A tyrosine on an exposed loop marks one end of the site, and a helical surface rich in histidine and arginine stretches away from it. The target is a HEPN domain-containing protein from Chloroflexota, possibly just one domain of it, and the binder is an 83-residue minibinder. All structures here are computed, and every verdict on binding is a prediction from a modelled interface rather than a measurement.

Target: MTAQDIEEVRNHSALAREFLTKGWEYLVAGDLHQASEKGWGAAAHMAKAVAIAQGWQYTRHSHFHRVMNQAGRLTSNARLPFLHGRAEILHINYYELKEDLDDGQIGEDLESAGEMLDILSPMTGLEQERA

Starting binder: SIAELEAQIRAVREAKAEIAALIMALIALPFDSYSEEDQEAILDRLDDLFDEFESLYYRLLRLRARLAAASSSSGGSRRSRRR

Co-folded model of the target and the binder:
Amino acid sequence: MTAQDIEEVRNHSALAREFLTKGWEYLVAGDLHQASEKGWGAAAHMAKAVAIAQGWQYTRHSHFHRVMNQAGRLTSNARLPFLHGRAEILHINYYELKEDLDDGQIGEDLESAGEMLDILSPMTGLEQERA
Amino acid sequence: SIAELEAQIRAVREAKAEIAALIMALIALPFDSYSEEDQEAILDRLDDLFDEFESLYYRLLRLRARLAAASSSSGGSRRSRRR
Repeated sequence: MTAQDIEEVRNHSALAREFLTKGWEYLVAGDLHQASEKGWGAAAHMAKAVAIAQGWQYTRHSHFHRVMNQAGRLTSNARLPFLHGRAEILHINYYELKEDLDDGQIGEDLESAGEMLDILSPMTGLEQERA
Repeated sequence: SIAELEAQIRAVREAKAEIAALIMALIALPFDSYSEEDQEAILDRLDDLFDEFESLYYRLLRLRARLAAASSSSGGSRRSRRR
């Protein structure tokens, strides 16, 4: 991994955590569309960080799907397919512009996004670095 | 007209729901069990569906803006009509 790749991995990983925090803030504020967008963004940024760290192609949206399936195989983590699907629902919810979004459901989806970030984070290699 | 805008908004929402259902169906497929060729076809299809989904999203935003403008400028009474 190049120095530029390490910087991108670090940046995307940090954005993932920032987006998750903002997702919770928007949920508390009652902005369910922004909460959904931030939850999706958290998942997408962490998947991007993993793809860069692993040398996987990620140049189109559908590559999120392949990255998540590859991560599930490598970790042997049966939760990842489920968490992947919930992240895609968050993305769809934002674009649906539904008037009857469910704040309880979105809260569960944000919890799922947090679990996804925790499972994926070791695959970035950032936690292996020594200060 | 307001009625025309409302009908177009309904049509776009229905199209978006159909696209969302197709996206969810593709995501639910057992991806790893497919050949590399079929996996690429699934990804290509997902990209196409997401592009259409986004296009419909922006169309919906424009229609809602036009409806809001039309409703504001035509402001009249919506009281029941007895005739």

The binder lays two helices and their connecting loop across the site. At one end, its Arg13, Lys16, Phe53 and Tyr57 meet the target loop from Tyr95 to Leu97. At the other, its Ile27, Phe31 and Leu43 gather around target His65, while nearby acidic side chains pair with target Arg60 and Arg66. Each candidate is compared with the parent, the best design so far.

Predicted binding after F31Y+E54Y is about the same, and the parent stays. In the binder's loop, Tyr31 keeps the phenylalanine's contacts with target His65 and Asn69 but loses Arg66. On the second helix, Glu54 only grazed target Tyr95, whereas Tyr54 rests against it and hydrogen-bonds to His91. Binder Arg13 also picks up a salt bridge with target Glu99. Gains and losses may cancel, or each may simply be small.

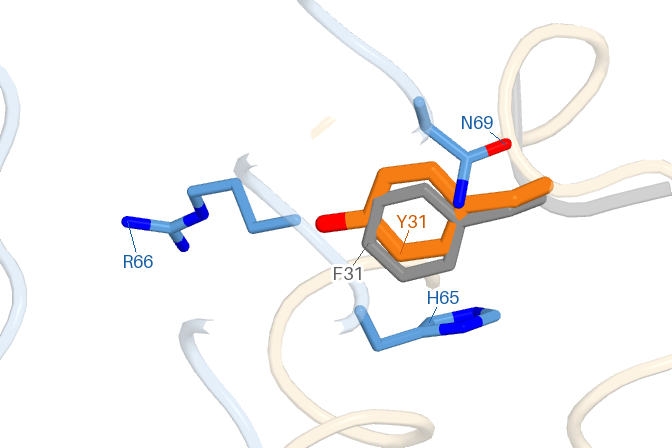
F31Y beside target His65, Arg66 and Asn69, with the old side chain gray, the new one orange and the target's residues blue. Throughout, dashed lines are the polar contacts of just the one model drawn; some don't hold up in repeat predictions, and the text doesn't count them.

One would expect L43H+F53W to bind more weakly than the parent, so it is set aside. Both replacements are on the second helix. Leu43 lay against target Ser62, His65 and Arg66; histidine hydrogen-bonds to Arg66 but gives up His65 and the backbone hydrogen bond to Ser62. Trp53 keeps target Ile92 and Tyr95, reaches His91 and hydrogen-bonds to Glu96. Since position 53 gains contacts, the loss of the leucine's fit is the likelier cost.

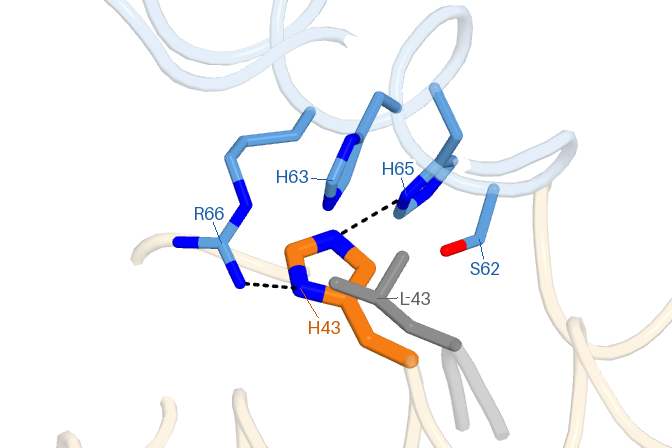
L43H with target Ser62, His63, His65 and Arg66.

F53H+E54K is expected to strengthen the complex, and this candidate becomes the parent. His53 still sits against target Ile92 and Tyr95, and its ring nitrogen allows a hydrogen bond to Glu96 that phenylalanine cannot make. Lys54 now lies along Tyr95. Elsewhere, binder Arg13 and Lys16 form salt bridges with target Asp100 and Glu96, and binder Tyr58 reaches Tyr95, although Asp47 loses some contact with target Arg60. Exchanging a negative charge for a positive one plausibly suits this acidic region, but the two replacements share the credit.

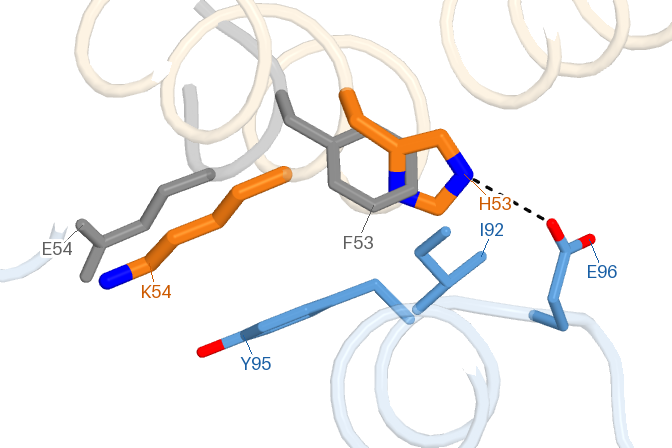
F53H+E54K with target Ile92, Tyr95 and Glu96.

R13Q+M24W behaves in the model as a badly compromised binder and is dropped. On the first helix, Gln13 has no lasting contact to replace the salt bridge with target Asp100. Met24 fitted against target Gly85, Ile89 and Ile92; the bulkier tryptophan keeps both isoleucines but trades Gly85 for Glu88. Binder Tyr58 and Arg64 also lose their contacts with the target's Tyr95, Leu97 and Glu99. The lost charge and the rigid indole could both contribute.

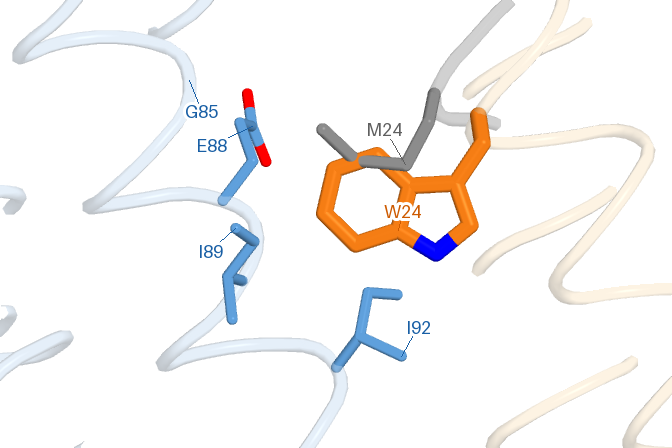
M24W with target Gly85, Glu88, Ile89 and Ile92.

R13Y+L43F is predicted to be unfavorable, and the parent stands. Tyr13 touches target Leu97 and hydrogen-bonds to Asp100, a neutral substitute for the salt bridge. Phe43 has the same neighbors as the leucine but lacks its backbone hydrogen bond to target Ser62, and binder Phe31 comes away from target His65. A ring at position 43 may crowd this end of the interface.

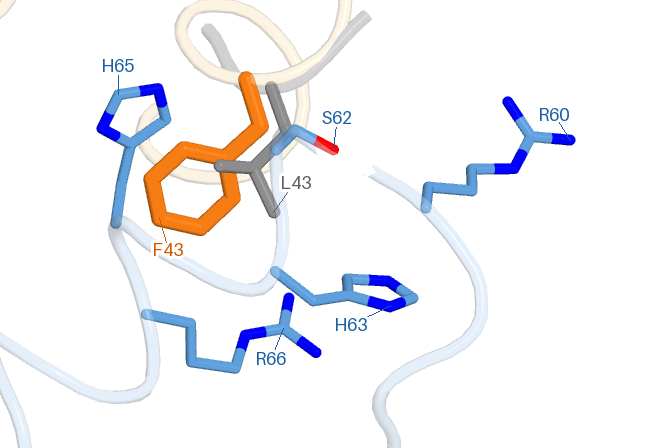
L43F with target Arg60, Ser62, His63, His65 and Arg66.

Modelled binding after R13A+Y57N is much weaker, so neither replacement is kept. Alanine cannot reach target Asp100. On the second helix, Tyr57 covered target Tyr95 and Glu96; the smaller asparagine touches Tyr95 and hydrogen-bonds to its backbone, but leaves Glu96. Binder Lys16 loses its own bond to that backbone, and His53 lets go of both Tyr95 and Glu96. The contacts around this loop appear to support one another.

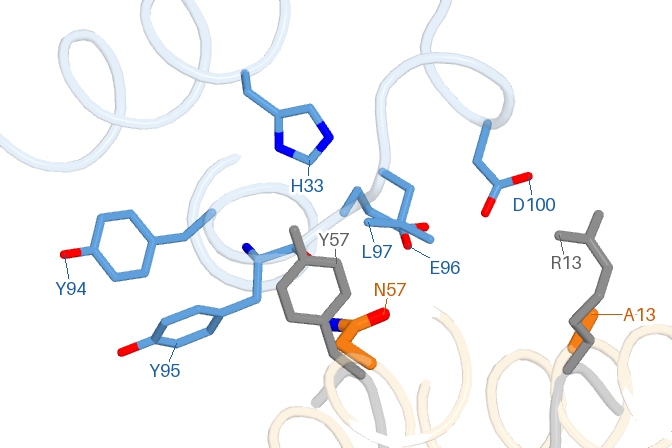
Y57N+R13A with target His33, Tyr94, Tyr95, Glu96, Leu97 and Asp100.

F50I+K54R would be expected to bind less tightly than the parent, which remains in place. Ile50, midway along the second helix, still meets target His61 and His91, and Arg54 still meets Tyr95, so the contacts alone don't explain the decline. A flat phenyl ring may simply fit those histidines better than a branched side chain does.

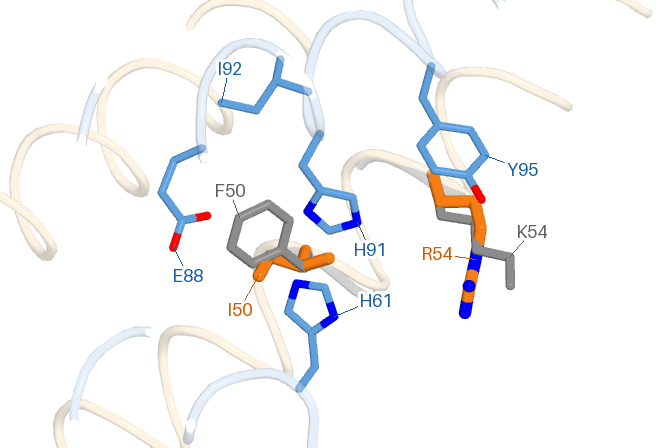
F50I+K54R with target His61, Glu88, His91, Ile92 and Tyr95.

F31L+H53V is expected to weaken the complex and is not carried forward. Leu31 retains target His65, Arg66 and Asn69, though with a smaller, nonaromatic surface. Val53 keeps Tyr95 but loses Ile92 and the hydrogen bond to Glu96. Binder Phe50 now reaches target Ile92, while Tyr58 slips off Tyr95. The clearest loss is at position 53, but position 31 may share the blame.

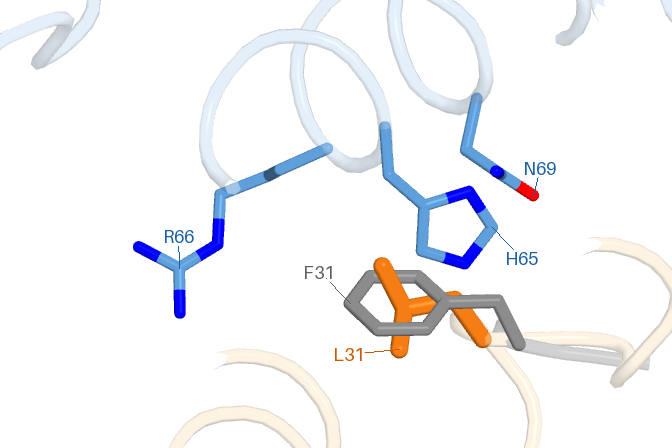
F31L with target His65, Arg66 and Asn69.

K16N+F31S comes out as a far poorer binder in the prediction and is discarded. The model cannot place it reliably on the target, so there are no new contacts to read. In the parent, Lys16 bonds to the backbone of target Tyr95 and pairs with Glu96, while Phe31 covers His65, Arg66 and Asn69. Shortening both probably loosens the two ends of the interface at once.

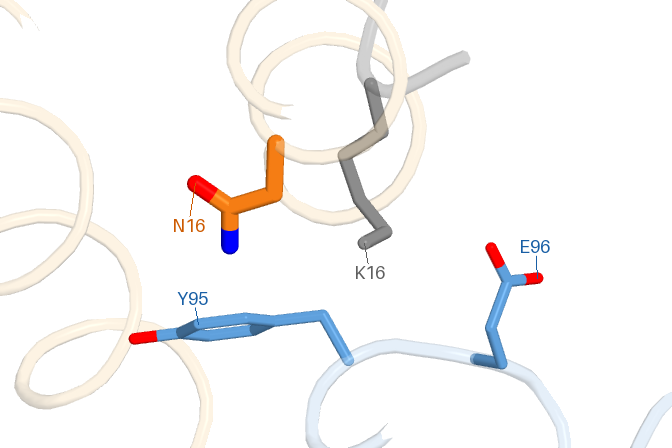
K16N with target Tyr95 and Glu96.

R13D+Y57E is strongly unfavorable in the model, and the parent is retained. Asp13 gives up the salt bridge with target Asp100 and only brushes Leu97. Glu57 puts a negative charge beside target Glu96, where the tyrosine ring used to rest. The hydrogen bonds from binder Lys16 and His53 disappear, as does the Tyr58 contact with target Tyr95. Repulsion from this acidic patch probably adds to the cost of the missing contacts.

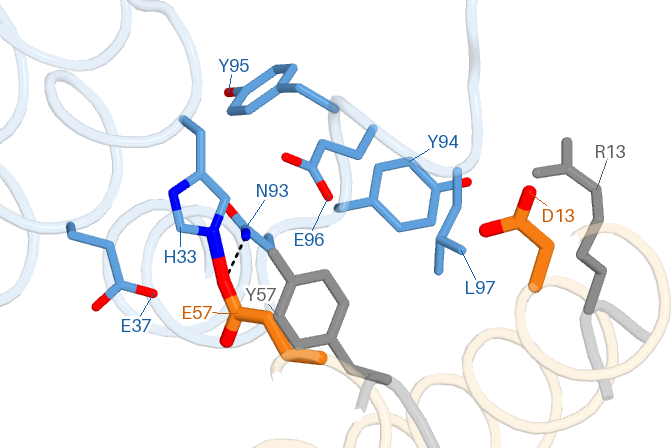
Y57E+R13D with target His33, Glu37, Asn93, Tyr94, Tyr95, Glu96 and Leu97.

Computed binding after F31L+L61F is weaker, leaving the parent unchanged. Leu31 again keeps the phenylalanine's partners, but binder Ile27 loses target His65, even as Asp32 gains a hydrogen bond to target Asn69. On the second helix, binder Leu61 had only a marginal contact with target Leu97, and phenylalanine has no persistent one. Two declines involving F31L suggest that the ring matters, although neither isolates it.

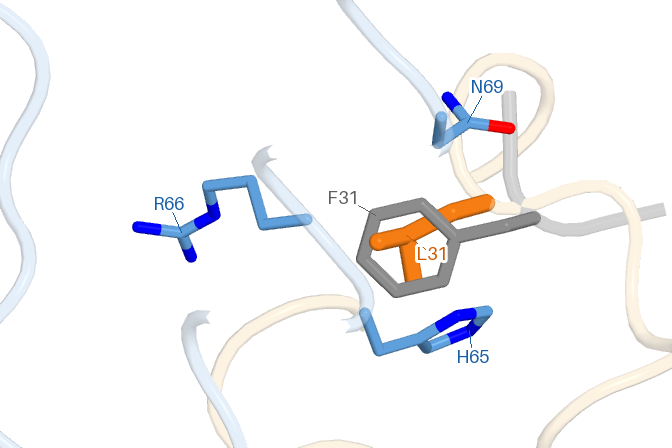
F31L with target His65, Arg66 and Asn69.

One would expect I27Q+F31G to bind far more weakly, and it too is set aside. No trustworthy docked arrangement emerges. Ile27, late in the first helix, lay against target His65 and Glu88, next to Phe31. Making one polar and removing the other's side chain presumably strips away much of the nonpolar cover over His65.

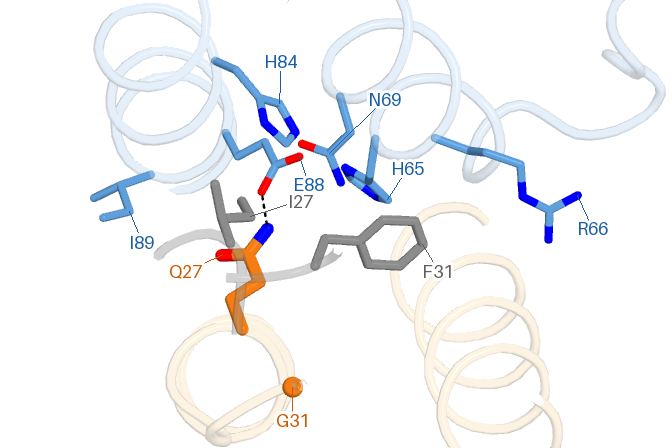
I27Q+F31G with target His65, Arg66, Asn69, His84, Glu88 and Ile89.

I27H+F31T is predicted to weaken the complex greatly, so the parent holds. His27 hydrogen-bonds to target His65 and Glu88 and touches His84, while Thr31 hydrogen-bonds to His65 and Asn69. Neither Thr31 nor binder Leu43 now contacts target Arg66, though binder Arg13 gains a salt bridge with target Glu99. The new hydrogen bonds seem a poor exchange for nonpolar packing, perhaps because these groups must give up bonds to water to form them.

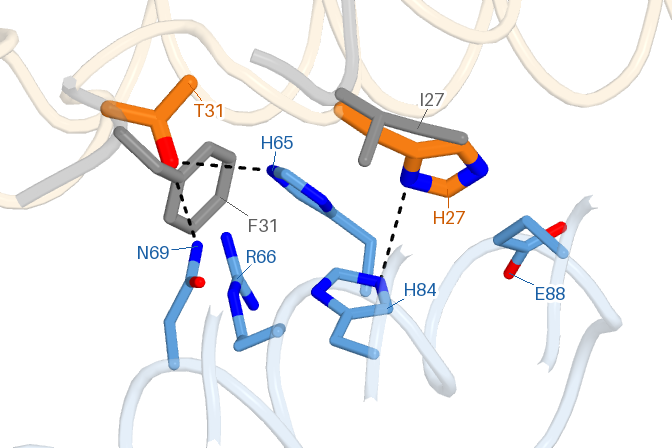
I27H+F31T with target His65, Arg66, Asn69, His84 and Glu88.

L29G+L46I behaves in the model as an improved binder and becomes the new parent. Position 29, in the binder's loop, makes no regular contact with the target before or after. On the second helix, Ile46 keeps the leucine's contact with target His65 and adds Ser62, and binder Phe50 extends to target Ile92. The branched isoleucine may fit more snugly and glycine may relax the loop, but their effects cannot be separated.

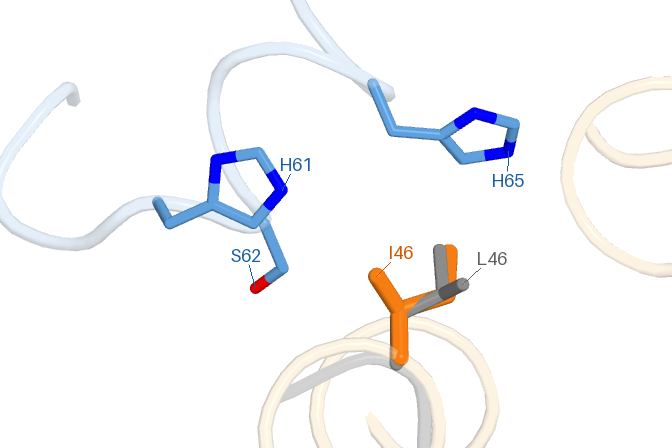
L46I with target His61, Ser62 and His65.

A7R+I27V has essentially no predicted effect and is not adopted. Position 7, early in the first helix, stays clear of the target with either side chain. Val27, shorter by one carbon, loses target His65 but keeps His84 and Glu88.

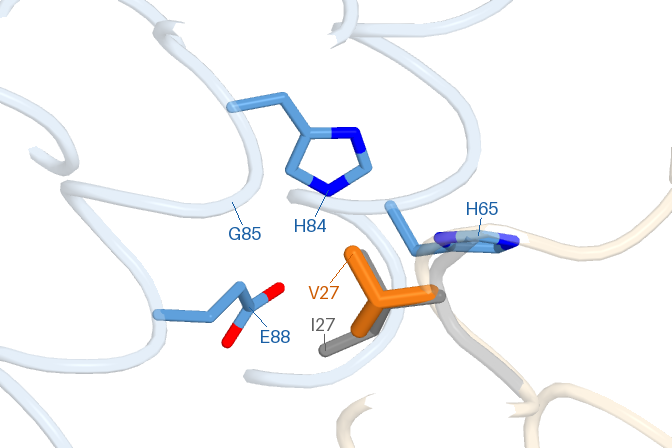
I27V with target His65, His84, Gly85 and Glu88.

Predicted binding after E14R+I27V is also about the same, and the parent stays. Position 14 on the first helix does not engage the target, even with its charge reversed, and Val27 again gives up only target His65. Together these two candidates suggest that position 27 tolerates a smaller nonpolar side chain, perhaps because other binder residues still cover that histidine.

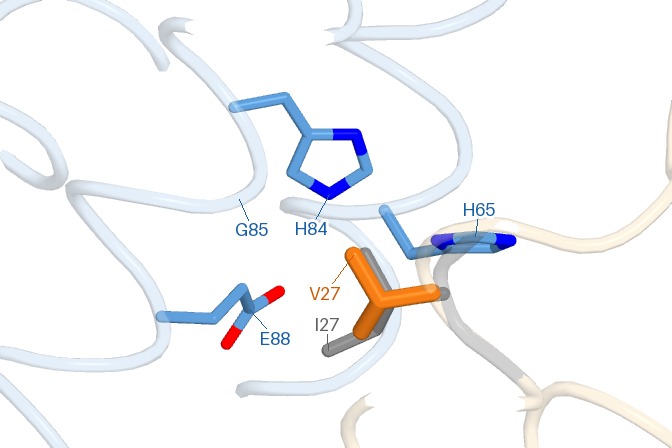
I27V with target His65, His84, Gly85 and Glu88.

L43Q+D44K would be expected to bind much more weakly and is dropped. The model finds no dependable way to dock it. Glutamine puts a polar group where Leu43 fitted against target Ser62, His65 and Arg66, and lysine replaces the aspartate that paired with target Arg60. Lost packing and charge repulsion are both plausible causes.

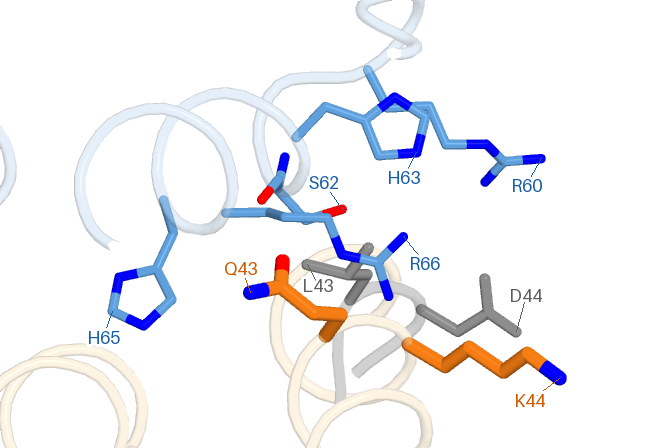
L43Q+D44K with target Arg60, Ser62, His63, His65 and Arg66.

The best design overall carries L29G+L46I+F53H+E54K. It is predicted to bind far better than the starting binder, with a confidently modelled interface.

Final binder: SIAELEAQIRAVREAKAEIAALIMALIAGPFDSYSEEDQEAILDRIDDLFDEHKSLYYRLLRLRARLAAASSSSGGSRRSRRR

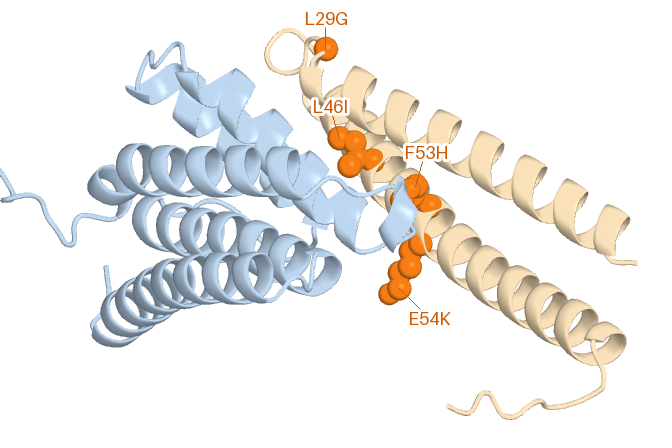
The whole final complex, with the target pale blue, the binder pale orange and the side chains that differ from the start as orange spheres.

The predictions favor a binder that matches the target's charges at both ends and packs closely in between. Around target Tyr95, Glu96 and Asp100, that means basic side chains at binder positions 13, 16 and 54, a tyrosine at 57, and a histidine at 53 that can both pack and hydrogen-bond. In the middle, binder Met24 and Phe50 cover the target's Ile89, Ile92, His61 and His91. Around target His65, the model prefers an aromatic ring at 31, leucine at 43, isoleucine at 46 and isoleucine or valine at 27. Binder Asp32, Glu40, Asp44 and Asp47 supply the negative charge for target Arg73, Arg66 and Arg60.

Because the replacements came in pairs, these single-position preferences are inferences. The computed outcomes argue against acidic residues facing target Glu96 and Asp100, a positive charge facing target Arg60, and shortening the side chains that hold the Tyr95 loop. They also discourage polar substitutes for the nonpolar cluster around target His65, even when those make new hydrogen bonds.